Refining an antibody against an ABM domain-containing protein

The starting design is an antibody Fv whose heavy and light chains sit across a patch of helices and loops on an ABM domain-containing protein. Every structure and binding effect described here is computed, and none has been measured.

Target sequence: MESARLDVLSGREEDFLAAFTEARPLIAVQPGFRSLELRRCLDEGRGSRFLLQVEWETLADHTEGFRRSAEYERWRTLLHPYYSPFPEVEHYGEPVLTA

Starting design: VH: QVQLVQSGAEVKKPGSSVKVSCKASGGSIRKVLISWVRQAPGQGLEWMGGIILILGITNYAQKFQGRVTITADESTSTAYMELSSLRSEDTAVYYCARTGPLPSPWDLPYWGRGTLVTVSS VL: DIQMTQSPSTLSASVGDRVTITCRASEGIFKYVAWYQQKPGKAPKLLIYKASNLQSGVPSRFSGSRSGTEFTLTISSLQPDDFATYYCQQDEGFPFTFGGGTKVEIK

The predicted pose of the binder on its target:
């Protein structure tokens, strides 16, 4: 599972969400893509922060497959301009515990 | 061919401001990333910030945040970098550079010749 | 911010030598590293983009590679024209950051 905390330029959140909607097909067509969730931070004063979570069949589907694709070029052009700063991306395995 | 023509050298006093221009030919600046990069004498390259005109987005390196303003005028195909509250350590050559048309990679194949800004009392 | 640590800072080599310059990213970036050549009094010139792609008009003796967060510029057989300073730069995300540079001096 790919996880990233996205800090979006203040005042550009709706433009970012529109760009993200346009970008969704670029990642959704990738080999190994399972699902994507984008959540907005509810904490006061942090309305420009989002949590992105993407499920991949393998880590390599993200880091070698998507990141090297032509679709990633367009994804970056649409979305990366809105980040301030560029996010740190982390990867997690399957759940070790569930309730 | 893409060419970036920068304004001429300037000598400034500490505490003043400088505005360097970068006029592009050989294509629209609307769909490119224009970056400003400086180099102090004998030192390395330092990215200051950039602008993507079609998105109305500017980004600045933290070191320059609050002192640098990057703008562009599509009608004249000209980008500007203004640096305020100048100090002697701001003495440097200031380059403008740009990408190919987006969504191309953000590497910088096109560079201006640079503008020397000297800050002295 | 992503720091790019470049080494060595200075390198002396002879014409014909294989030259390797290294740049390490402080954080996980995957391929958006560019390499620039700069000669005294001139603007930088793009050599390599996306870690390993040769820019049009650049001699094939230049190549780039990635292993994890480590990026390498290689000159397979150094020529007199290759006397210059070389910089890496990450351009995956803002703010862009340059390595400290490597001055290649021909023995």
């Amino acid at each position: 599972m790919e996880s990233a905390r996205l800090d979006v330029l203040s005042g550009r959140e709706e433009d970012f969400l529109a760009a993200f909607t346009e970008a969704r097909p670029l990642i959704a067509v990738q080999p190994g893509f399972r699902s994507l969730e984008l959540r907005r931070c509810l904490d006061e004063g942090r309305g420009s922060r989002f949590l992105l979570q993407v499920e991949w069949e393998t880590l390599a589907d993200h880091t070698e497959g998507f990141r090297r694709s032509a679709e990633y070029e367009r994804w970056r052009t649409l979305l990366h301009p809105y980040y301030s700063p560029f996010p740190e991306v982390e990867h997690y395995g399957e759940p070790v515990l569930t309730a | 061919q893409v060419q970036l023509v920068q304004s001429g050298a300037e000598v400034k006093k500490p505490g003043s401001s400088v505005k360097v221009s970068c006029k592009a030919s050989g294509g629209s600046i609307r769909k490119v990333l224009i970056s400003w990069v400086r180099q102090a004498p004998g030192q390395g390259l330092e990215w200051m910030g950039g602008i993507i005109l079609i998105l109305g987005i500017t980004n600045y390196a933290q070191k320059f945040q609050g002192r640098v303003t990057i703008t562009a005028d599509e009608s004249t195909s000209t980008a500007y970098m203004e640096l305020s509250s100048l100090r002697s350590e701001d003495t440097a050559v200031y380059y403008c550079a740009r990408t190919g048309p987006l969504p191309s990679p953000w590497d910088l194949p096109y560079w201006g010749r640079g503008t020397l800004v000297t800050v002295s009392s | 911010d992503i720091q790019m640590t470049q080494s060595p800072s200075t390198l002396s080599a002879s014409v014909g030598d294989r030259v390797t310059i290294t740049c390490r990213a402080s954080e996980g970036i995957f391929k958006y590293v560019a390499w620039y050549q700069q000669k005294p009094g001139k603007a930088p010139k793009l050599l390599i983009y996306k870690a390993s792609n040769l820019q049009s008009g650049v001699p094939s003796r230049f190549s780039g590679s990635r292993s994890g967060t480590e990026f390498t510029l290689t000159i397979s057989s150094l020529q007199p024209d290759d006397f210059a300073t070389y910089y890496c730069q990450q351009d995956e995300g803002f703010p862009f950051t340059f390595g400290g540079g490597t001055k290649v001096e021909i023995k």

Numbering runs sequentially along each chain. Antibody residues are labelled heavy or light, and all others belong to the target.

Heavy Ile52, Leu55 and Ile57 gather around the target's Pro81, while heavy Trp106 lies against its Arg76, His80 and Pro81. The light chain covers a charged surface that includes target Glu64, Arg67, Glu73 and Arg76, and also reaches Phe86. Each round mutates the parent sequence, meaning the best design so far, and is judged against it.

Round 1 makes heavy N59D. In simulations of the complex, this variant is predicted to bind about as favorably as the parent sequence, which stays unchanged. Heavy Asn59 only grazes Pro81, Tyr83 and Ser84, and aspartate grazes the last two, so there may be little to lose here. Some polar contacts of the light chain disappear and another forms, with no clear net effect.

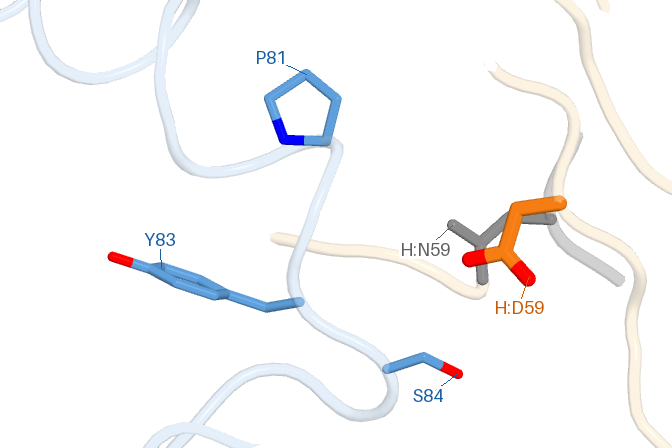
Heavy N59D near target Pro81, Tyr83 and Ser84, with the old side chain gray, the new one orange and target residues blue. Throughout, dashed lines are the polar contacts of just the one model drawn; the description keeps to bonds found in a majority of the models.

Round 2 makes heavy G56D/W106Y. Put simply, the pair is predicted to make the antibody stick more tightly, and both mutations are kept. Heavy position 56 hydrogen-bonds to Arg12 through its backbone with either residue. Heavy Tyr106 retains tryptophan's contact with Arg76 but gives up His80 and Pro81, while light Phe94 settles against His80 and heavy Asn59 bonds to the Pro81 backbone. The smaller ring may let its neighbors approach, though neither mutation is tested alone.

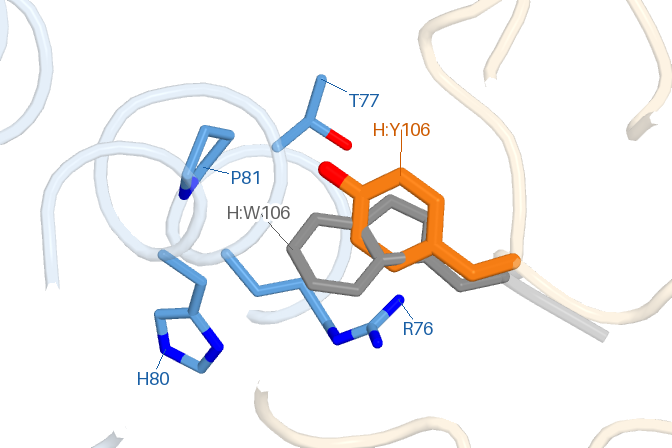
Heavy W106Y with target Arg76, Thr77, His80 and Pro81.

Round 3 combines heavy Y106H with light D91W. The substitutions reduce predicted affinity and are discarded. In the parent sequence, heavy Tyr106 rests on Arg76 and light Asp91 makes a backbone hydrogen bond with it. The variant cannot be placed reliably, so it is only an inference that a smaller ring on one side and a bulky indole on the other disturb this arginine's surroundings.

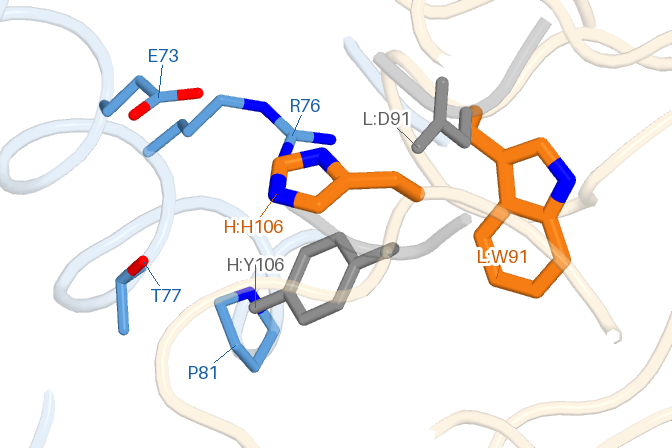
Heavy Y106H and light D91W with target Glu73, Arg76, Thr77 and Pro81.

Round 4 pairs heavy S104M with light E92R. As a result, predicted affinity decreases sharply, and the parent sequence stands. Heavy Ser104 hardly meets the target, whereas light Glu92 forms a salt bridge with Arg67 and a hydrogen bond with Tyr72. No dependable structure emerges, but placing a positive charge near Arg67 and Arg76 is a plausible cause.

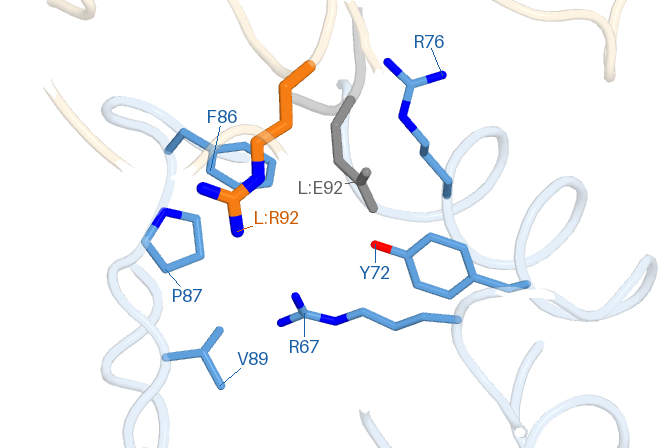
Light E92R with target Arg67, Tyr72, Arg76 and Phe86.

Round 5 makes heavy D56N/I57E. The variant is predicted to bind far less favorably than the parent sequence and is dropped. Its binding geometry is uncertain. Asparagine could in principle keep the backbone bond to Arg12, so suspicion falls on replacing heavy Ile57, whose nonpolar seat against Leu9, Pro81 and Tyr82 would poorly compensate a charge for losing its water.

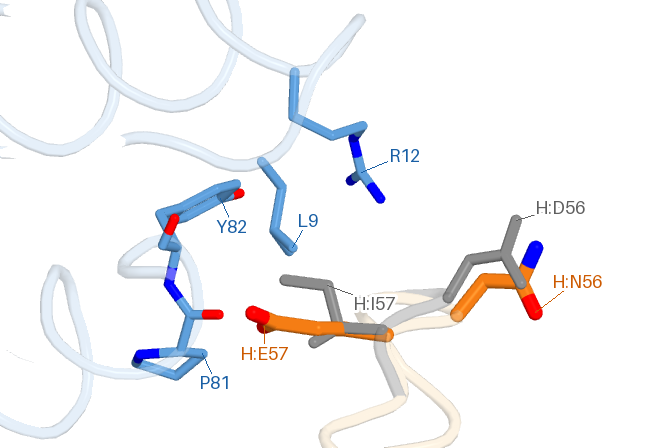
Heavy D56N/I57E, overlaid on the parent's pose, with target Leu9, Arg12, Pro81 and Tyr82.

Round 6 makes light K31Y. The antibody is expected to stick more tightly, and the mutation is carried forward. Lysine lies against Arg68 and bonds to its backbone. Tyrosine instead rests against both Arg67 and Arg68 and hydrogen-bonds to Glu64, while light Glu92 gains a salt bridge with Arg76. This lone mutation earns the credit, probably because a neutral ring suits the arginines and its hydroxyl can reach the acid.

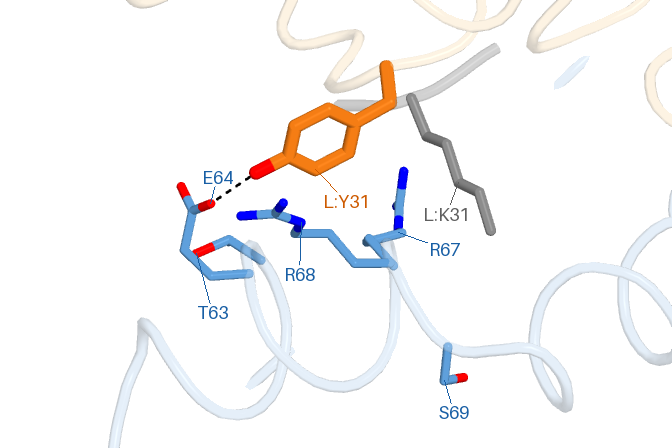
Light K31Y with target Glu64, Arg67 and Arg68.

Round 7 makes light Y32D/E92Y. The double substitution enhances predicted affinity and joins the parent sequence. In effect, an acid and a ring trade places. Light Tyr32 lies against Tyr72 and Arg76 and bonds to Glu73; aspartate hydrogen-bonds to Tyr72 and forms a salt bridge with Arg76, despite Glu73's like charge nearby. Light Tyr92 gives up glutamate's salt bridges but stays against Phe86, and light Phe94 loses its backbone bond to that residue. The acid may simply be better placed at light position 32.

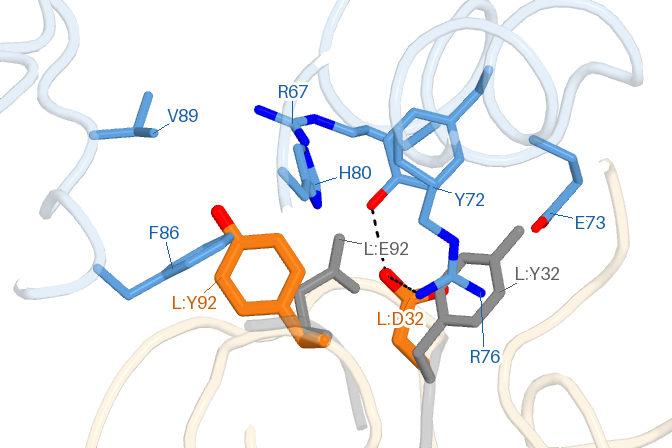
Light Y32D/E92Y with target Arg67, Tyr72, Glu73, Arg76 and Phe86.

Round 8 combines heavy T58A with light I29V/F30Y. Computed affinity increases as a result, and all three are kept. Heavy position 58 and light position 29 make no lasting target contact before or after. Light Tyr30 keeps phenylalanine's contacts with Thr63 and Arg67 and loses His62. The contacts do not explain this gain.

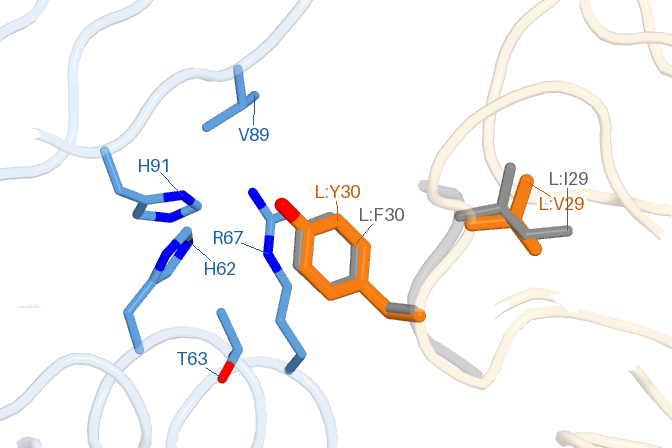
Light I29V/F30Y with target His62, Thr63 and Arg67.

Round 9 makes light Y30F/F94L. The variant is predicted to bind less favorably than the parent sequence and is set aside. Either ring at light position 30 touches Thr63 and Arg67. Light Phe94, however, sits against His80 and Pro81, which leucine only brushes. Lost packing is a reasonable explanation, although undoing part of round 8 may also matter.

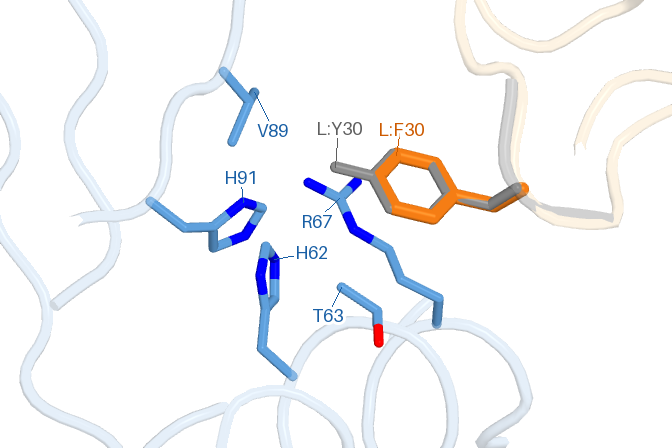
Light Y30F with target His62, Thr63 and Arg67.

Round 10 makes light Y31K/D32Y. Put simply, the antibody is predicted to stick much less tightly, so neither reversion is kept. Light Lys31 loses tyrosine's hold on Glu64 and Arg68. Light Tyr32 lies against Tyr72, Glu73 and Arg76 but cannot supply aspartate's salt bridge. Heavy Pro103, Pro105 and Tyr106 lose contacts too, suggesting that the disturbance spreads across both chains.

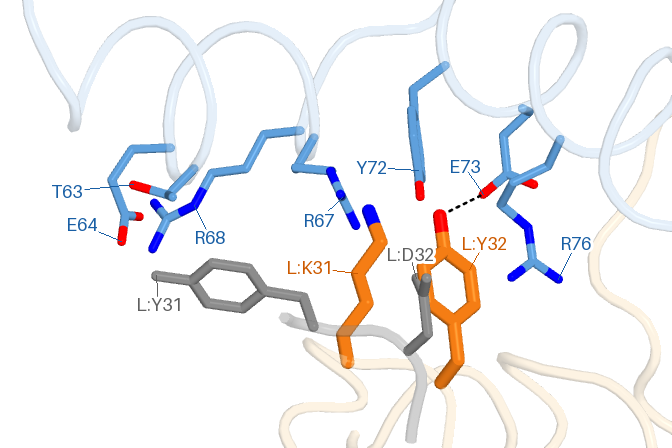
Light Y31K/D32Y with target Glu64, Arg68, Tyr72, Glu73 and Arg76.

Round 11 makes light G93K/F94L. These substitutions greatly reduce predicted affinity and are rejected. Light Lys93 reaches Phe86, which glycine only skims, but light Leu94 loses the contacts with His80 and Pro81. Hydrogen bonds from heavy Tyr106 to Arg76 and from light Asp32 to Tyr72 also vanish. Leucine again accompanies a loss, and replacing the flexible glycine may strain the loop further.

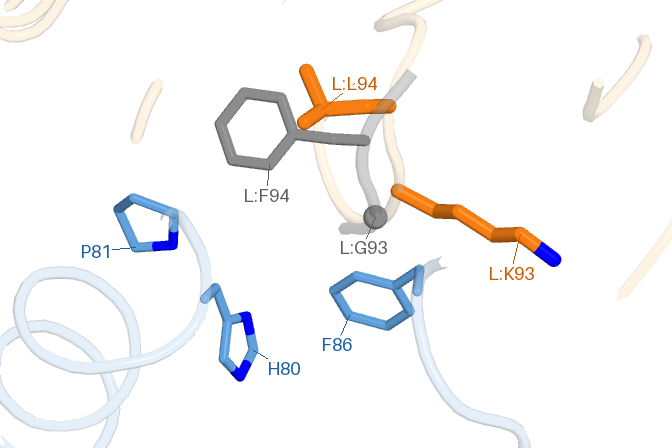
Light G93K/F94L with target His80, Pro81 and Phe86.

Round 12 pairs heavy L102R with light Y31H. Predicted affinity roughly holds, and the parent sequence is retained. Heavy Arg102 loses leucine's contact with Thr77. Light His31 lets go of Glu64 but still lies against Arg68 and now hydrogen-bonds to it. New contacts around Arg76, including a salt bridge from light Asp91, may offset the losses.

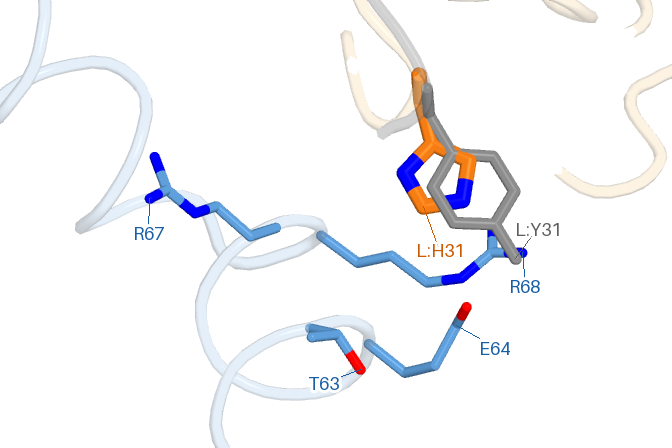
Light Y31H with target Thr63, Glu64, Arg67 and Arg68.

Round 13 makes light D32Y/Y92E. This reversal of round 7 is predicted to bind less favorably than the parent sequence and is not kept. Light Glu92 recovers salt bridges with Arg67 and Arg76, but light Tyr32 lacks aspartate's polar bonds to Tyr72 and Arg76, and heavy Tyr106 loses its bond to the Arg76 backbone. Where a salt bridge sits appears to matter more than simply adding another.

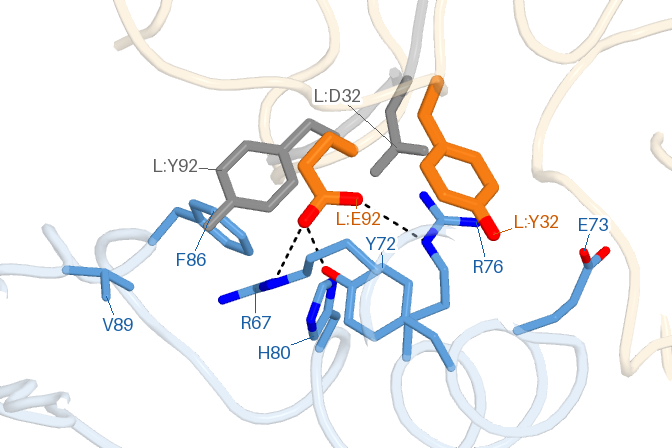
Light D32Y/Y92E with target Arg67, Tyr72, Arg76, His80 and Phe86.

Round 14 combines heavy I57F/Y106D with light D32L. The antibody is expected to stick far less tightly, and all three are discarded. The variant has no trustworthy modelled position. Phenylalanine may crowd isoleucine's seat at Leu9, Pro81 and Tyr82, while the other mutations remove a ring and a salt bridge from Arg76. Their individual effects cannot be separated.

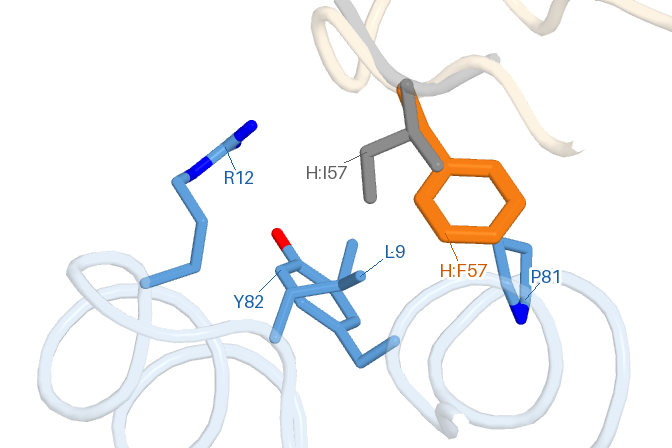
Heavy I57F, overlaid on the parent's pose, with target Leu9, Arg12, Pro81 and Tyr82.

Round 15 makes light Y31L/G93L. The substitutions strongly reduce computed affinity, leaving the parent sequence in place. Light Leu31 touches Arg68 but cannot make tyrosine's hydrogen bond to Glu64. Light Leu93 reaches His80, Tyr83, Phe86 and Pro87, well beyond glycine's range, yet light Tyr92 loses Phe86. The added bulk may displace a useful neighbor.

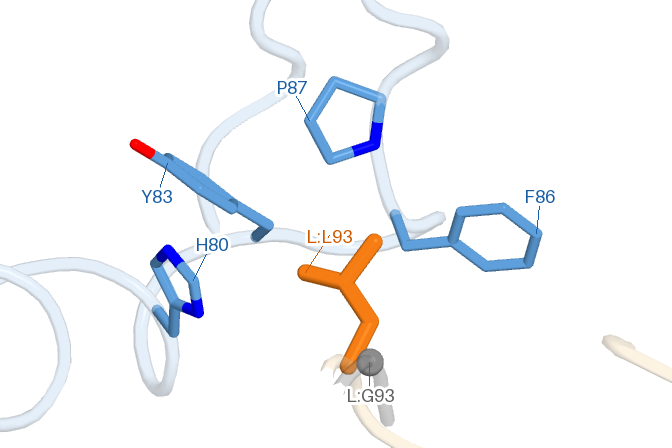
Light G93L with target His80, Tyr83, Phe86 and Pro87.

Round 16 makes heavy N59R/Y106F. As a result, predicted affinity increases, and both are kept. Where asparagine scarcely reaches the target, heavy Arg59 lies against Leu9 and Ser84 and hydrogen-bonds to the backbones of Pro81 and Tyr83. Its length and hydrogen-bond donors plausibly offer what aspartate does not in round 1. Heavy Phe106 gives up the bond to the Arg76 backbone but contacts both Arg76 and Thr77, and light Asp91 gains a salt bridge with Arg76. The credit belongs to the pair.

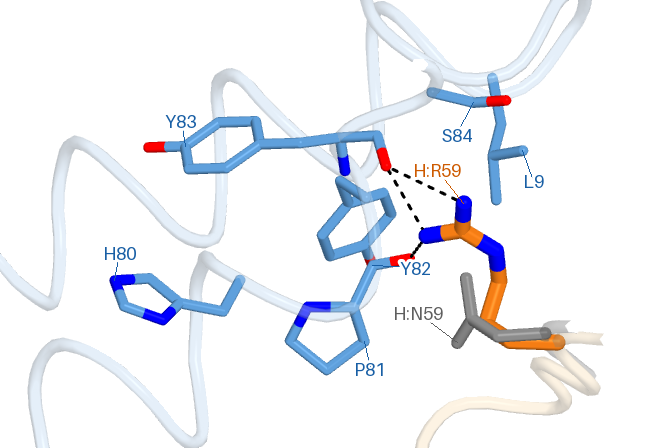
Heavy N59R with target Leu9, Pro81, Tyr83 and Ser84.

The best design overall is the product of round 16. It carries heavy G56D/T58A/N59R/W106F and light I29V/F30Y/K31Y/Y32D/E92Y, has a confidently modelled interface, and is predicted to bind far better than the starting design.

Final design: VH: QVQLVQSGAEVKKPGSSVKVSCKASGGSIRKVLISWVRQAPGQGLEWMGGIILILDIARYAQKFQGRVTITADESTSTAYMELSSLRSEDTAVYYCARTGPLPSPFDLPYWGRGTLVTVSS VL: DIQMTQSPSTLSASVGDRVTITCRASEGVYYDVAWYQQKPGKAPKLLIYKASNLQSGVPSRFSGSRSGTEFTLTISSLQPDDFATYYCQQDYGFPFTFGGGTKVEIK

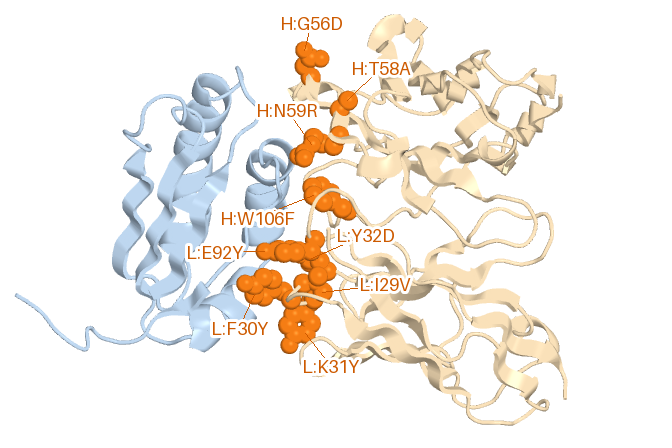
The whole final complex, with the target pale blue, the antibody pale orange and side chains that differ from the start as orange spheres.

The predictions favor a binder that surrounds target Arg76 with acids at light positions 32 and 91 and a phenyl ring at heavy position 106. Around Pro81, they favor aliphatic side chains at heavy positions 52, 55 and 57, with a long hydrogen-bond donor at heavy position 59 reaching the target's backbone. Aromatic rings at light positions 92 and 94 cover His80, Pro81 and Phe86. Tyrosines at light positions 30 and 31 suit the stretch from Thr63 to Arg68, and histidine appears tolerable at light position 31.

The changes to avoid are a charge or a bulky ring at heavy position 57, histidine or aspartate at heavy position 106, lysine or leucine at light position 31, a positive charge at light position 92, bulk at light positions 91 and 93, and loss of the light Asp32 acid or the light Phe94 ring. Most of these predicted preferences come from mutations made together, so they are firmer for the combinations than for any single position.